Interviewer: This site on an endonuclease mixes acidic side chains with prolines and exposed loop backbone. How does a nanobody satisfy the polar groups while covering the nonpolar ones?

The target sequence is: MNRDERVLRALVDAHGRTYAEEAGIRLRDTPQPLYRLLVLAQLLSARIRGSVAVATARALHEAGLRDPRRMGGTGRQRRVDALGRGGYRRYDERTASQLTEAAGLLTERWGGDLRRLRQEADGEATALRRLLQEFPGVGPTGADIFLREAQRVWPEVAPYLDRKALQGADRLGLPQDPDRLVELAGETEPAVLAAALVRAAVDRDVVRDCLDRAG

The starting nanobody is: EVQLLESGGGLVQPGGSLRLSCAASGFTVNSYTMSWVRQAPGKGPEWVSGIYTRSRYIYYADSVKGRFTISRDNSKNTLYLQMNSLRAEDTAVYYCAKHNTSTDGYNINVYRGQGTLVTVSS

Designer: We can compare each mutant with the baseline, the best design so far. Every gain, loss or tie, like every structure here, is computed rather than measured. Numbering runs sequentially along each chain, without an antibody scheme.

Interviewer: What does His99→Arg do in the binder's CDR3 loop?

Designer: It ranks lower. His99 rests against target Glu156 and hydrogen-bonds to the Ala158 backbone. Arginine keeps that bond and adds one to Pro159, but leaves Glu156, and the binder also loses contacts with target Gly186, Thr126 and Val157. The longer side chain may unsettle its neighbors.

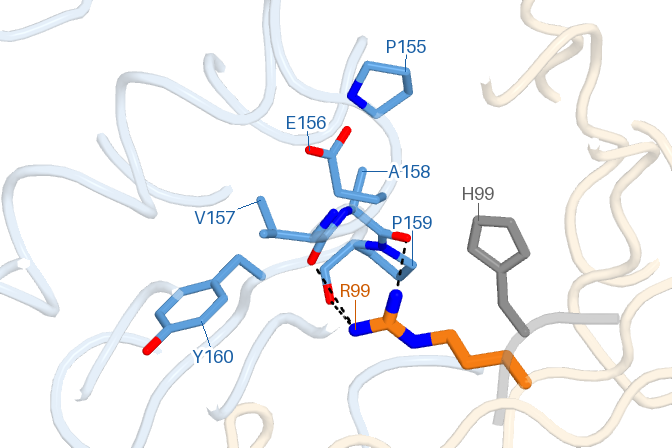
His99→Arg near target Glu156, Ala158 and Pro159, with the old side chain gray, the new one orange and target residues blue. In every panel, a dashed line is a polar contact in that particular model; the text follows the consensus of the predictions, so the two can differ.

Interviewer: And Arg56→Thr in CDR2, with Tyr106→Thr in CDR3?

Designer: This mutant is predicted to bind more tightly and becomes the baseline. Thr56 gives up arginine's salt bridge to target Glu187, yet still touches it and hydrogen-bonds to the Gly186 backbone. Position 106 leaves target Arg129 and Asp144, keeps Asp162 and picks up Tyr160. Compact side chains may fit better, though neither mutation can be credited alone.

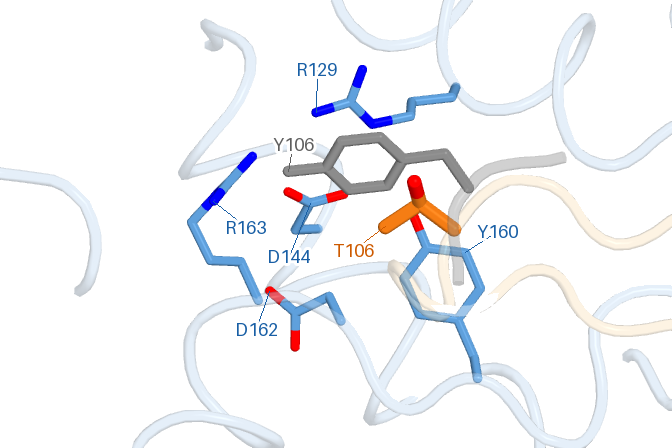
Tyr106→Thr among target Arg129, Asp144, Tyr160 and Asp162.

Interviewer: What about Ile108→Arg in CDR3?

Designer: It is computed to be unfavorable. Isoleucine lies against target Val157 and Tyr160. Arginine trades Val157 for Ala125, and binder Thr106 loses target Asp162. This nonpolar patch probably suits a hydrocarbon better than a charge.

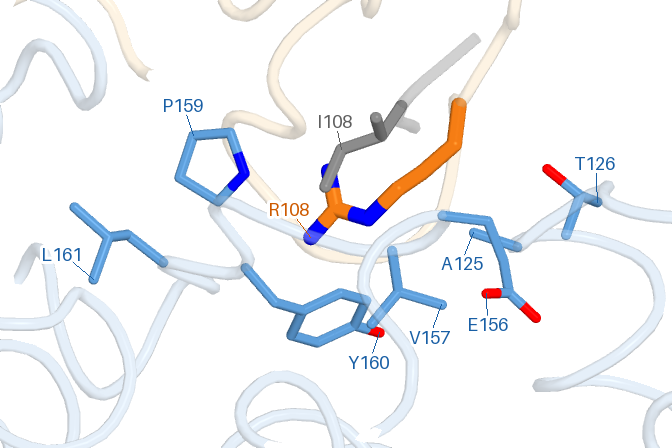
Ile108→Arg beside target Ala125, Val157 and Tyr160.

Interviewer: How does Asn30→Ser in CDR1 fare with Thr106→Val?

Designer: It ranks about the same, so the baseline stays. Neither residue at 30 makes a lasting contact, and valine meets target Tyr160 and Asp162 as threonine does. Their shapes are similar, which suggests the hydroxyl at 106 is dispensable.

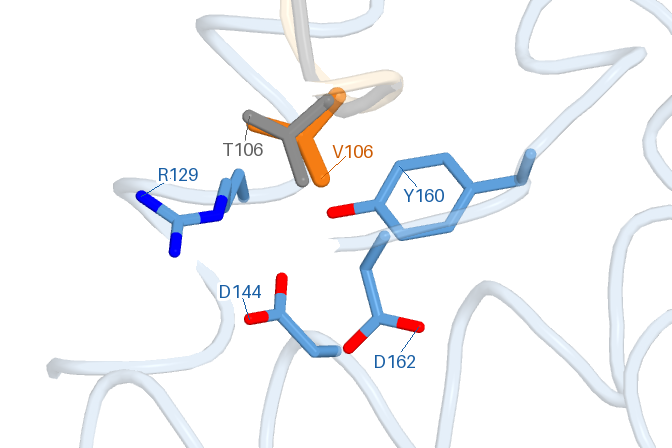
Thr106→Val beside target Tyr160 and Asp162.

Interviewer: And Tyr59→Val in CDR2?

Designer: That mutant is predicted to bind much more weakly. Tyrosine sits against target Pro155, whereas valine has no stable partner. Aromatic rings pair well with proline, and valine is probably too short to reach it.

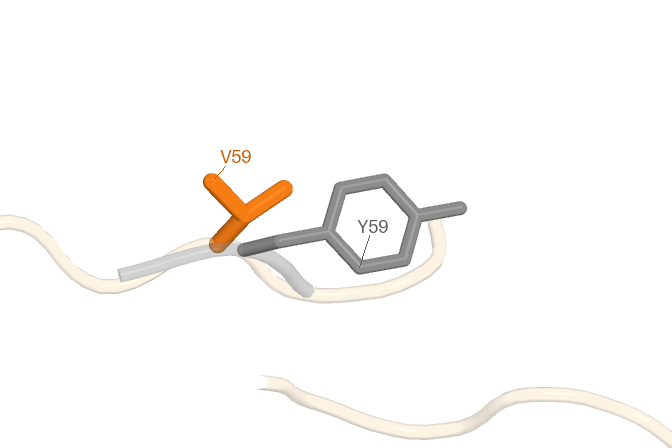
Tyr59→Val, with the old binder laid onto the new pose and no target residue close enough to draw.

Interviewer: What happens with Gly105→Ile in CDR3?

Designer: It is far less likely to bind, by the model. Glycine grazes the target loop from Pro159 to Asp162, plus Leu166 and Pro178. The mutant cannot be placed reliably, so there are no new contacts to interpret. A branched side chain may simply lack room.

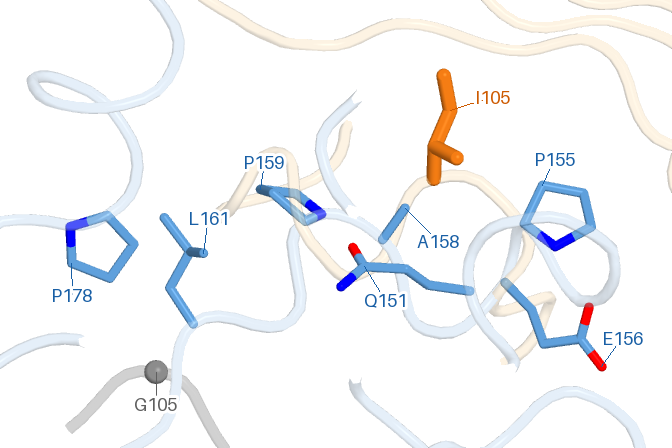
Gly105→Ile laid onto the earlier design's pose, near target Pro159, Leu161 and Pro178.

Interviewer: And Gly105→Trp at the same position?

Designer: It ranks far lower too. Tryptophan reaches target Arg129, Asp144, Asp162 and Arg163, and some contacts appear elsewhere. However, binder Thr106 loses target Tyr160 and Asp162, and binder Ile108 loses Val157. Both replacements suggest that the loop needs glycine's small size or backbone freedom to seat itself.

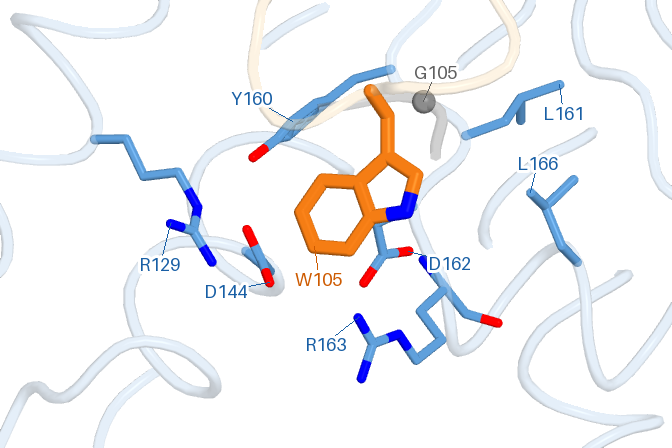
Gly105→Trp among target Arg129, Asp144, Asp162 and Arg163.

Interviewer: What of Arg54→Trp in CDR2, with Ile108→Val?

Designer: Predicted binding is essentially unchanged, and neither is kept. Tryptophan stays against target Glu183 without the salt bridge, while valine holds target Val157 and exchanges Tyr160 for Ala158. The salt bridge may matter little, or the two effects may cancel.

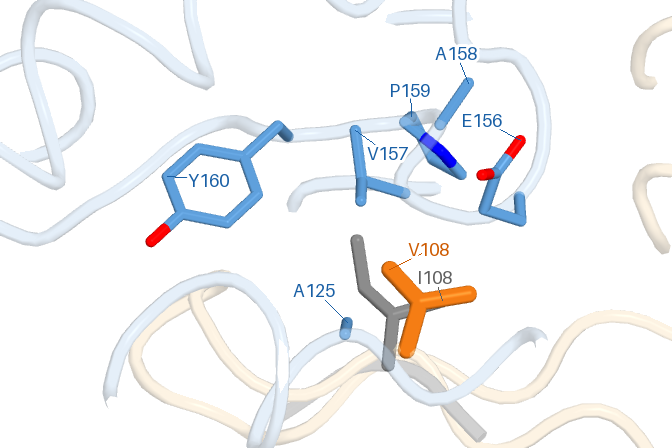
Ile108→Val near target Val157, Ala158 and Tyr160.

Interviewer: How about Ile58→Leu in CDR2 and Val110→Ile in CDR3?

Designer: The pair is computed to be favorable and joins the baseline. Position 58 has no lasting contact either way, and 110 only brushes target Glu156, now also Gly123. Elsewhere, binder Thr56 gains a backbone-to-backbone hydrogen bond with target Gly186, and binder Asp62 a salt bridge with target Arg28. The benefit may be indirect, and cannot be assigned to one mutation.

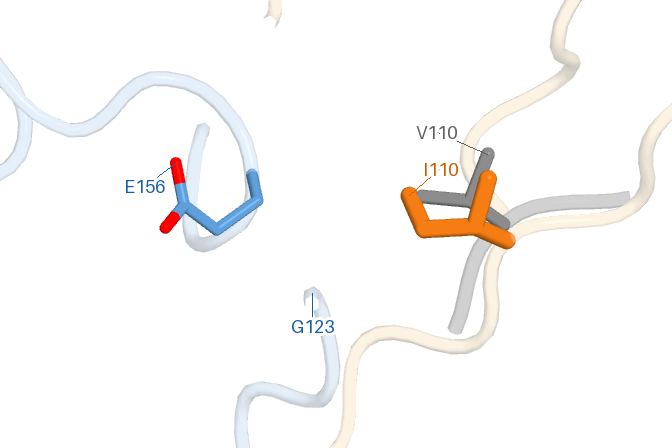
Val110→Ile near target Gly123 and Glu156.

Interviewer: And Thr53→Ile with Ser55→Met, both in CDR2?

Designer: This mutant is predicted to bind more weakly. Isoleucine keeps target Asp179 and adds Val182 and Glu183. But methionine loses serine's hydrogen bond to the target Gly186 backbone without finding another partner, and binder Thr56 loses its bond there too. The added packing apparently fails to compensate.

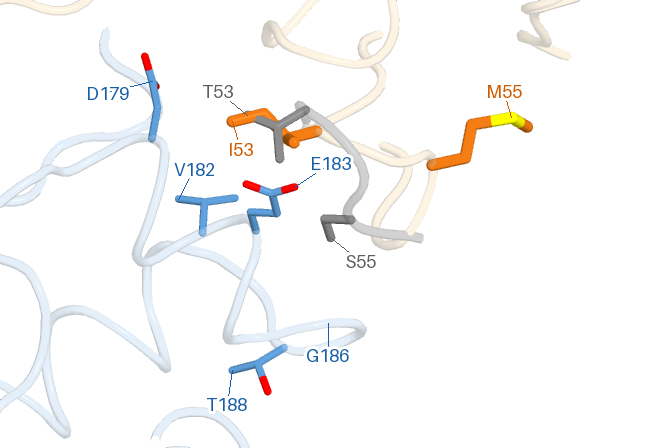
Thr53→Ile and Ser55→Met near target Asp179, Val182, Glu183 and Gly186.

Interviewer: What do Thr56→Ser and Thr106→Ile do together?

Designer: They rank lower. Ser56 loses the backbone bond to target Gly186 and only skims Glu187. Ile106 adds target Arg129 to its contacts, and binder Gly105 bonds to the Leu161 backbone, but the salt bridges from binder Arg54 and Asp62 disappear. The losses may outweigh the gains, with either mutation responsible.

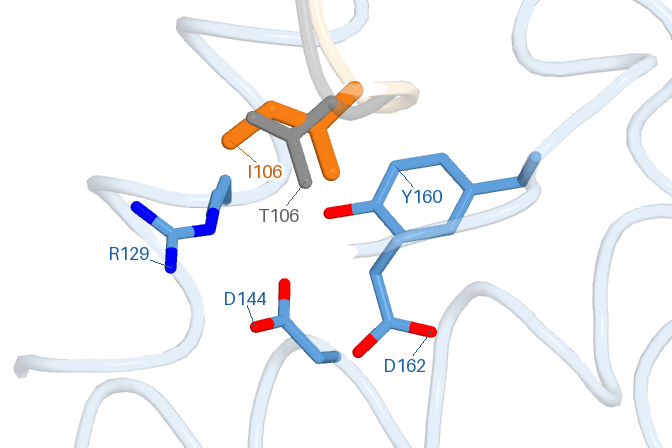
Thr106→Ile beside target Arg129, Tyr160 and Asp162.

Interviewer: And Asn100→Ser in CDR3?

Designer: It is more likely to bind, by the model, and becomes the baseline. Asparagine has no stable contact, whereas serine hydrogen-bonds to target Asp179. Binder Ser31 now bonds to target Glu183, while binder Tyr32 and Arg54 meet Asp179 and Gly186, respectively. In exchange, binder Thr53 leaves Asp179, and Ser55 and Thr56 lose their bonds to target Gly186. The short hydroxyl side chain seems to let CDR1 settle against this acidic helix.

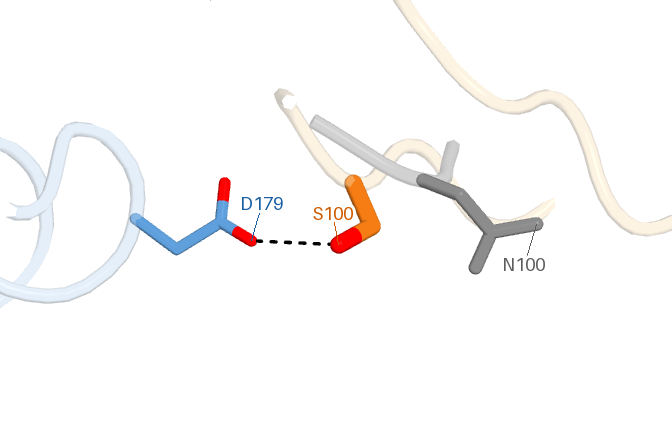
Asn100→Ser beside target Asp179.

Interviewer: What about Thr53→Ser with His99→Gln?

Designer: That combination is computed to be unfavorable. Glutamine preserves histidine's hydrogen bonds to the backbone of target Pro155 and Ala158. Serine, lacking threonine's methyl group, only grazes target Val182 and Glu183, where Thr53 is well seated. Binder Ser31, Tyr32 and Ser100 also lose their contacts with that helix, which may explain the decline.

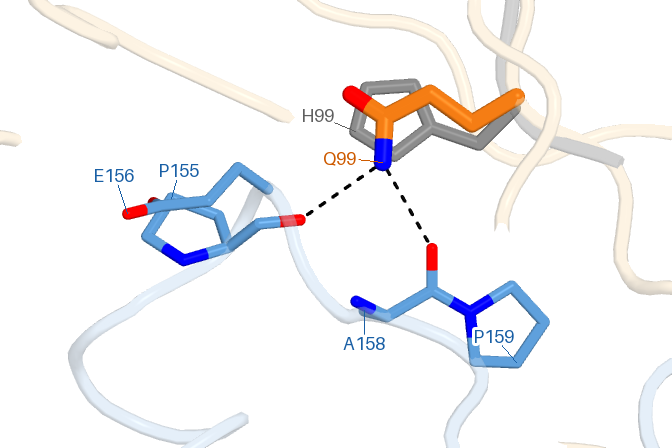
His99→Gln near target Pro155 and Ala158.

Interviewer: And His99→Gln with Ser100→Ala?

Designer: It ranks level with the baseline, which stays. Glutamine again keeps the backbone bonds. Alanine cannot hydrogen-bond through its side chain to target Asp179, but binder Thr53 and Ser55 gain bonds to the target backbone, while binder Arg54 and Tyr57 lose contacts. These shifts may balance. The result casts suspicion on Thr53→Ser in the previous mutant, without isolating it.

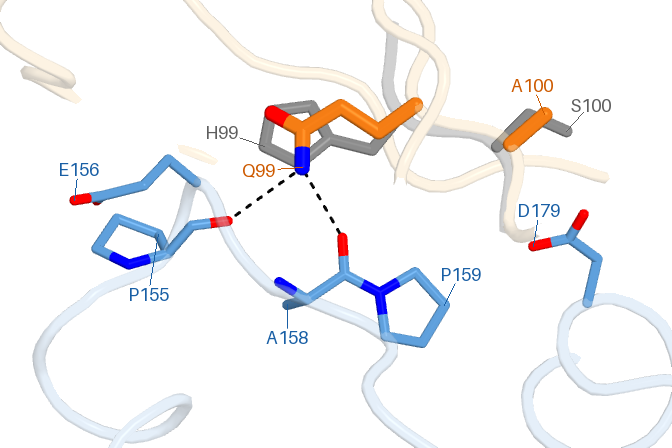
His99→Gln and Ser100→Ala near target Pro155, Ala158 and Asp179.

Interviewer: How does Thr101→Tyr in CDR3 fare?

Designer: It is predicted to bind far more weakly. Tyrosine retains threonine's hydrogen bond to the target Pro159 backbone and its packing against Pro159 and Pro178. The bond from its own backbone to target Asp179 goes, as do contacts from binder Ser31, Arg54 and Ser55. The bulky ring probably pushes the binder off the acidic helix.

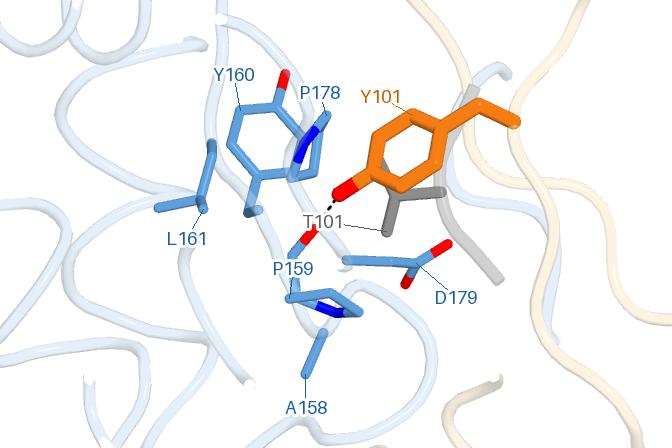
Thr101→Tyr among target Pro159, Pro178 and Asp179.

Interviewer: And its neighbor, Ser102→Trp?

Designer: That mutant ranks far lower. Serine merely brushes target Pro178. Tryptophan lies against target Ala125, Arg129 and Tyr160 and makes backbone bonds with Pro159 and Leu161, but the binder shifts position. Although its Thr101 gains a bond to target Asp179, its Ser31, Tyr32 and Arg54 lose contacts. The local gains seem to cost the broader fit.

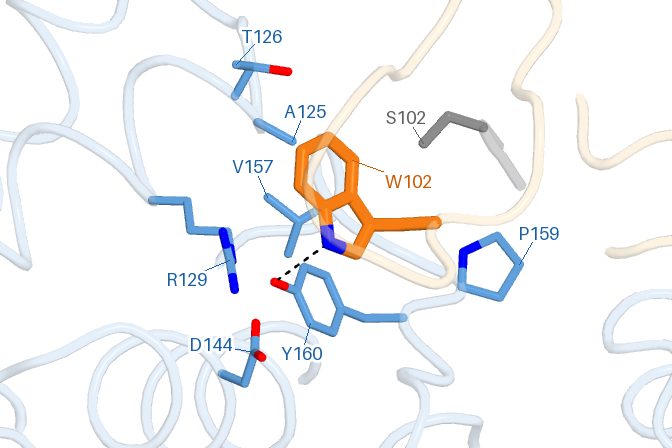
Ser102→Trp near target Ala125, Arg129 and Tyr160, with the old binder laid onto the new pose.

Interviewer: Which design is best overall?

Designer: The one carrying Arg56→Thr, Ile58→Leu, Asn100→Ser, Tyr106→Thr and Val110→Ile. It ranks far higher than the start, and its interface is confidently predicted.

Its sequence is: EVQLLESGGGLVQPGGSLRLSCAASGFTVNSYTMSWVRQAPGKGPEWVSGIYTRSTYLYYADSVKGRFTISRDNSKNTLYLQMNSLRAEDTAVYYCAKHSTSTDGTNINIYRGQGTLVTVSS

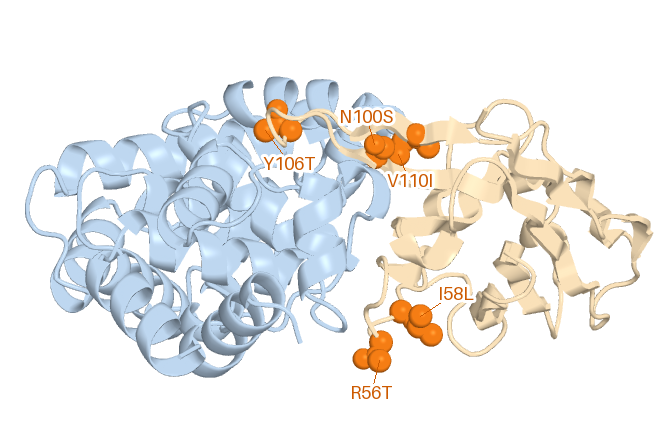
The final complex, with the target pale blue, the binder pale orange and side chains that differ from the start as orange spheres.

Interviewer: So what does this target want from a binder?

Designer: The predictions favor aromatic cover around target Pro155, supplied by binder Trp47, Tyr52 and Tyr59. Along the target's acidic helix, they favor small hydroxyl residues, such as binder Ser31, Thr53, Ser100 and Thr101. Exposed target backbone suits hydrogen-bonding partners at binder positions 55, 99 and 101. In CDR3, they also favor glycine at 105, a compact threonine or valine at 106, and an aliphatic side chain at 108.

They argue against shortening Tyr59 to valine, adding bulk at 101, 102 or 105, and placing arginine at 99 or 108, however acidic the surface looks. A new contact is best judged together with what the rest of the binder gives up.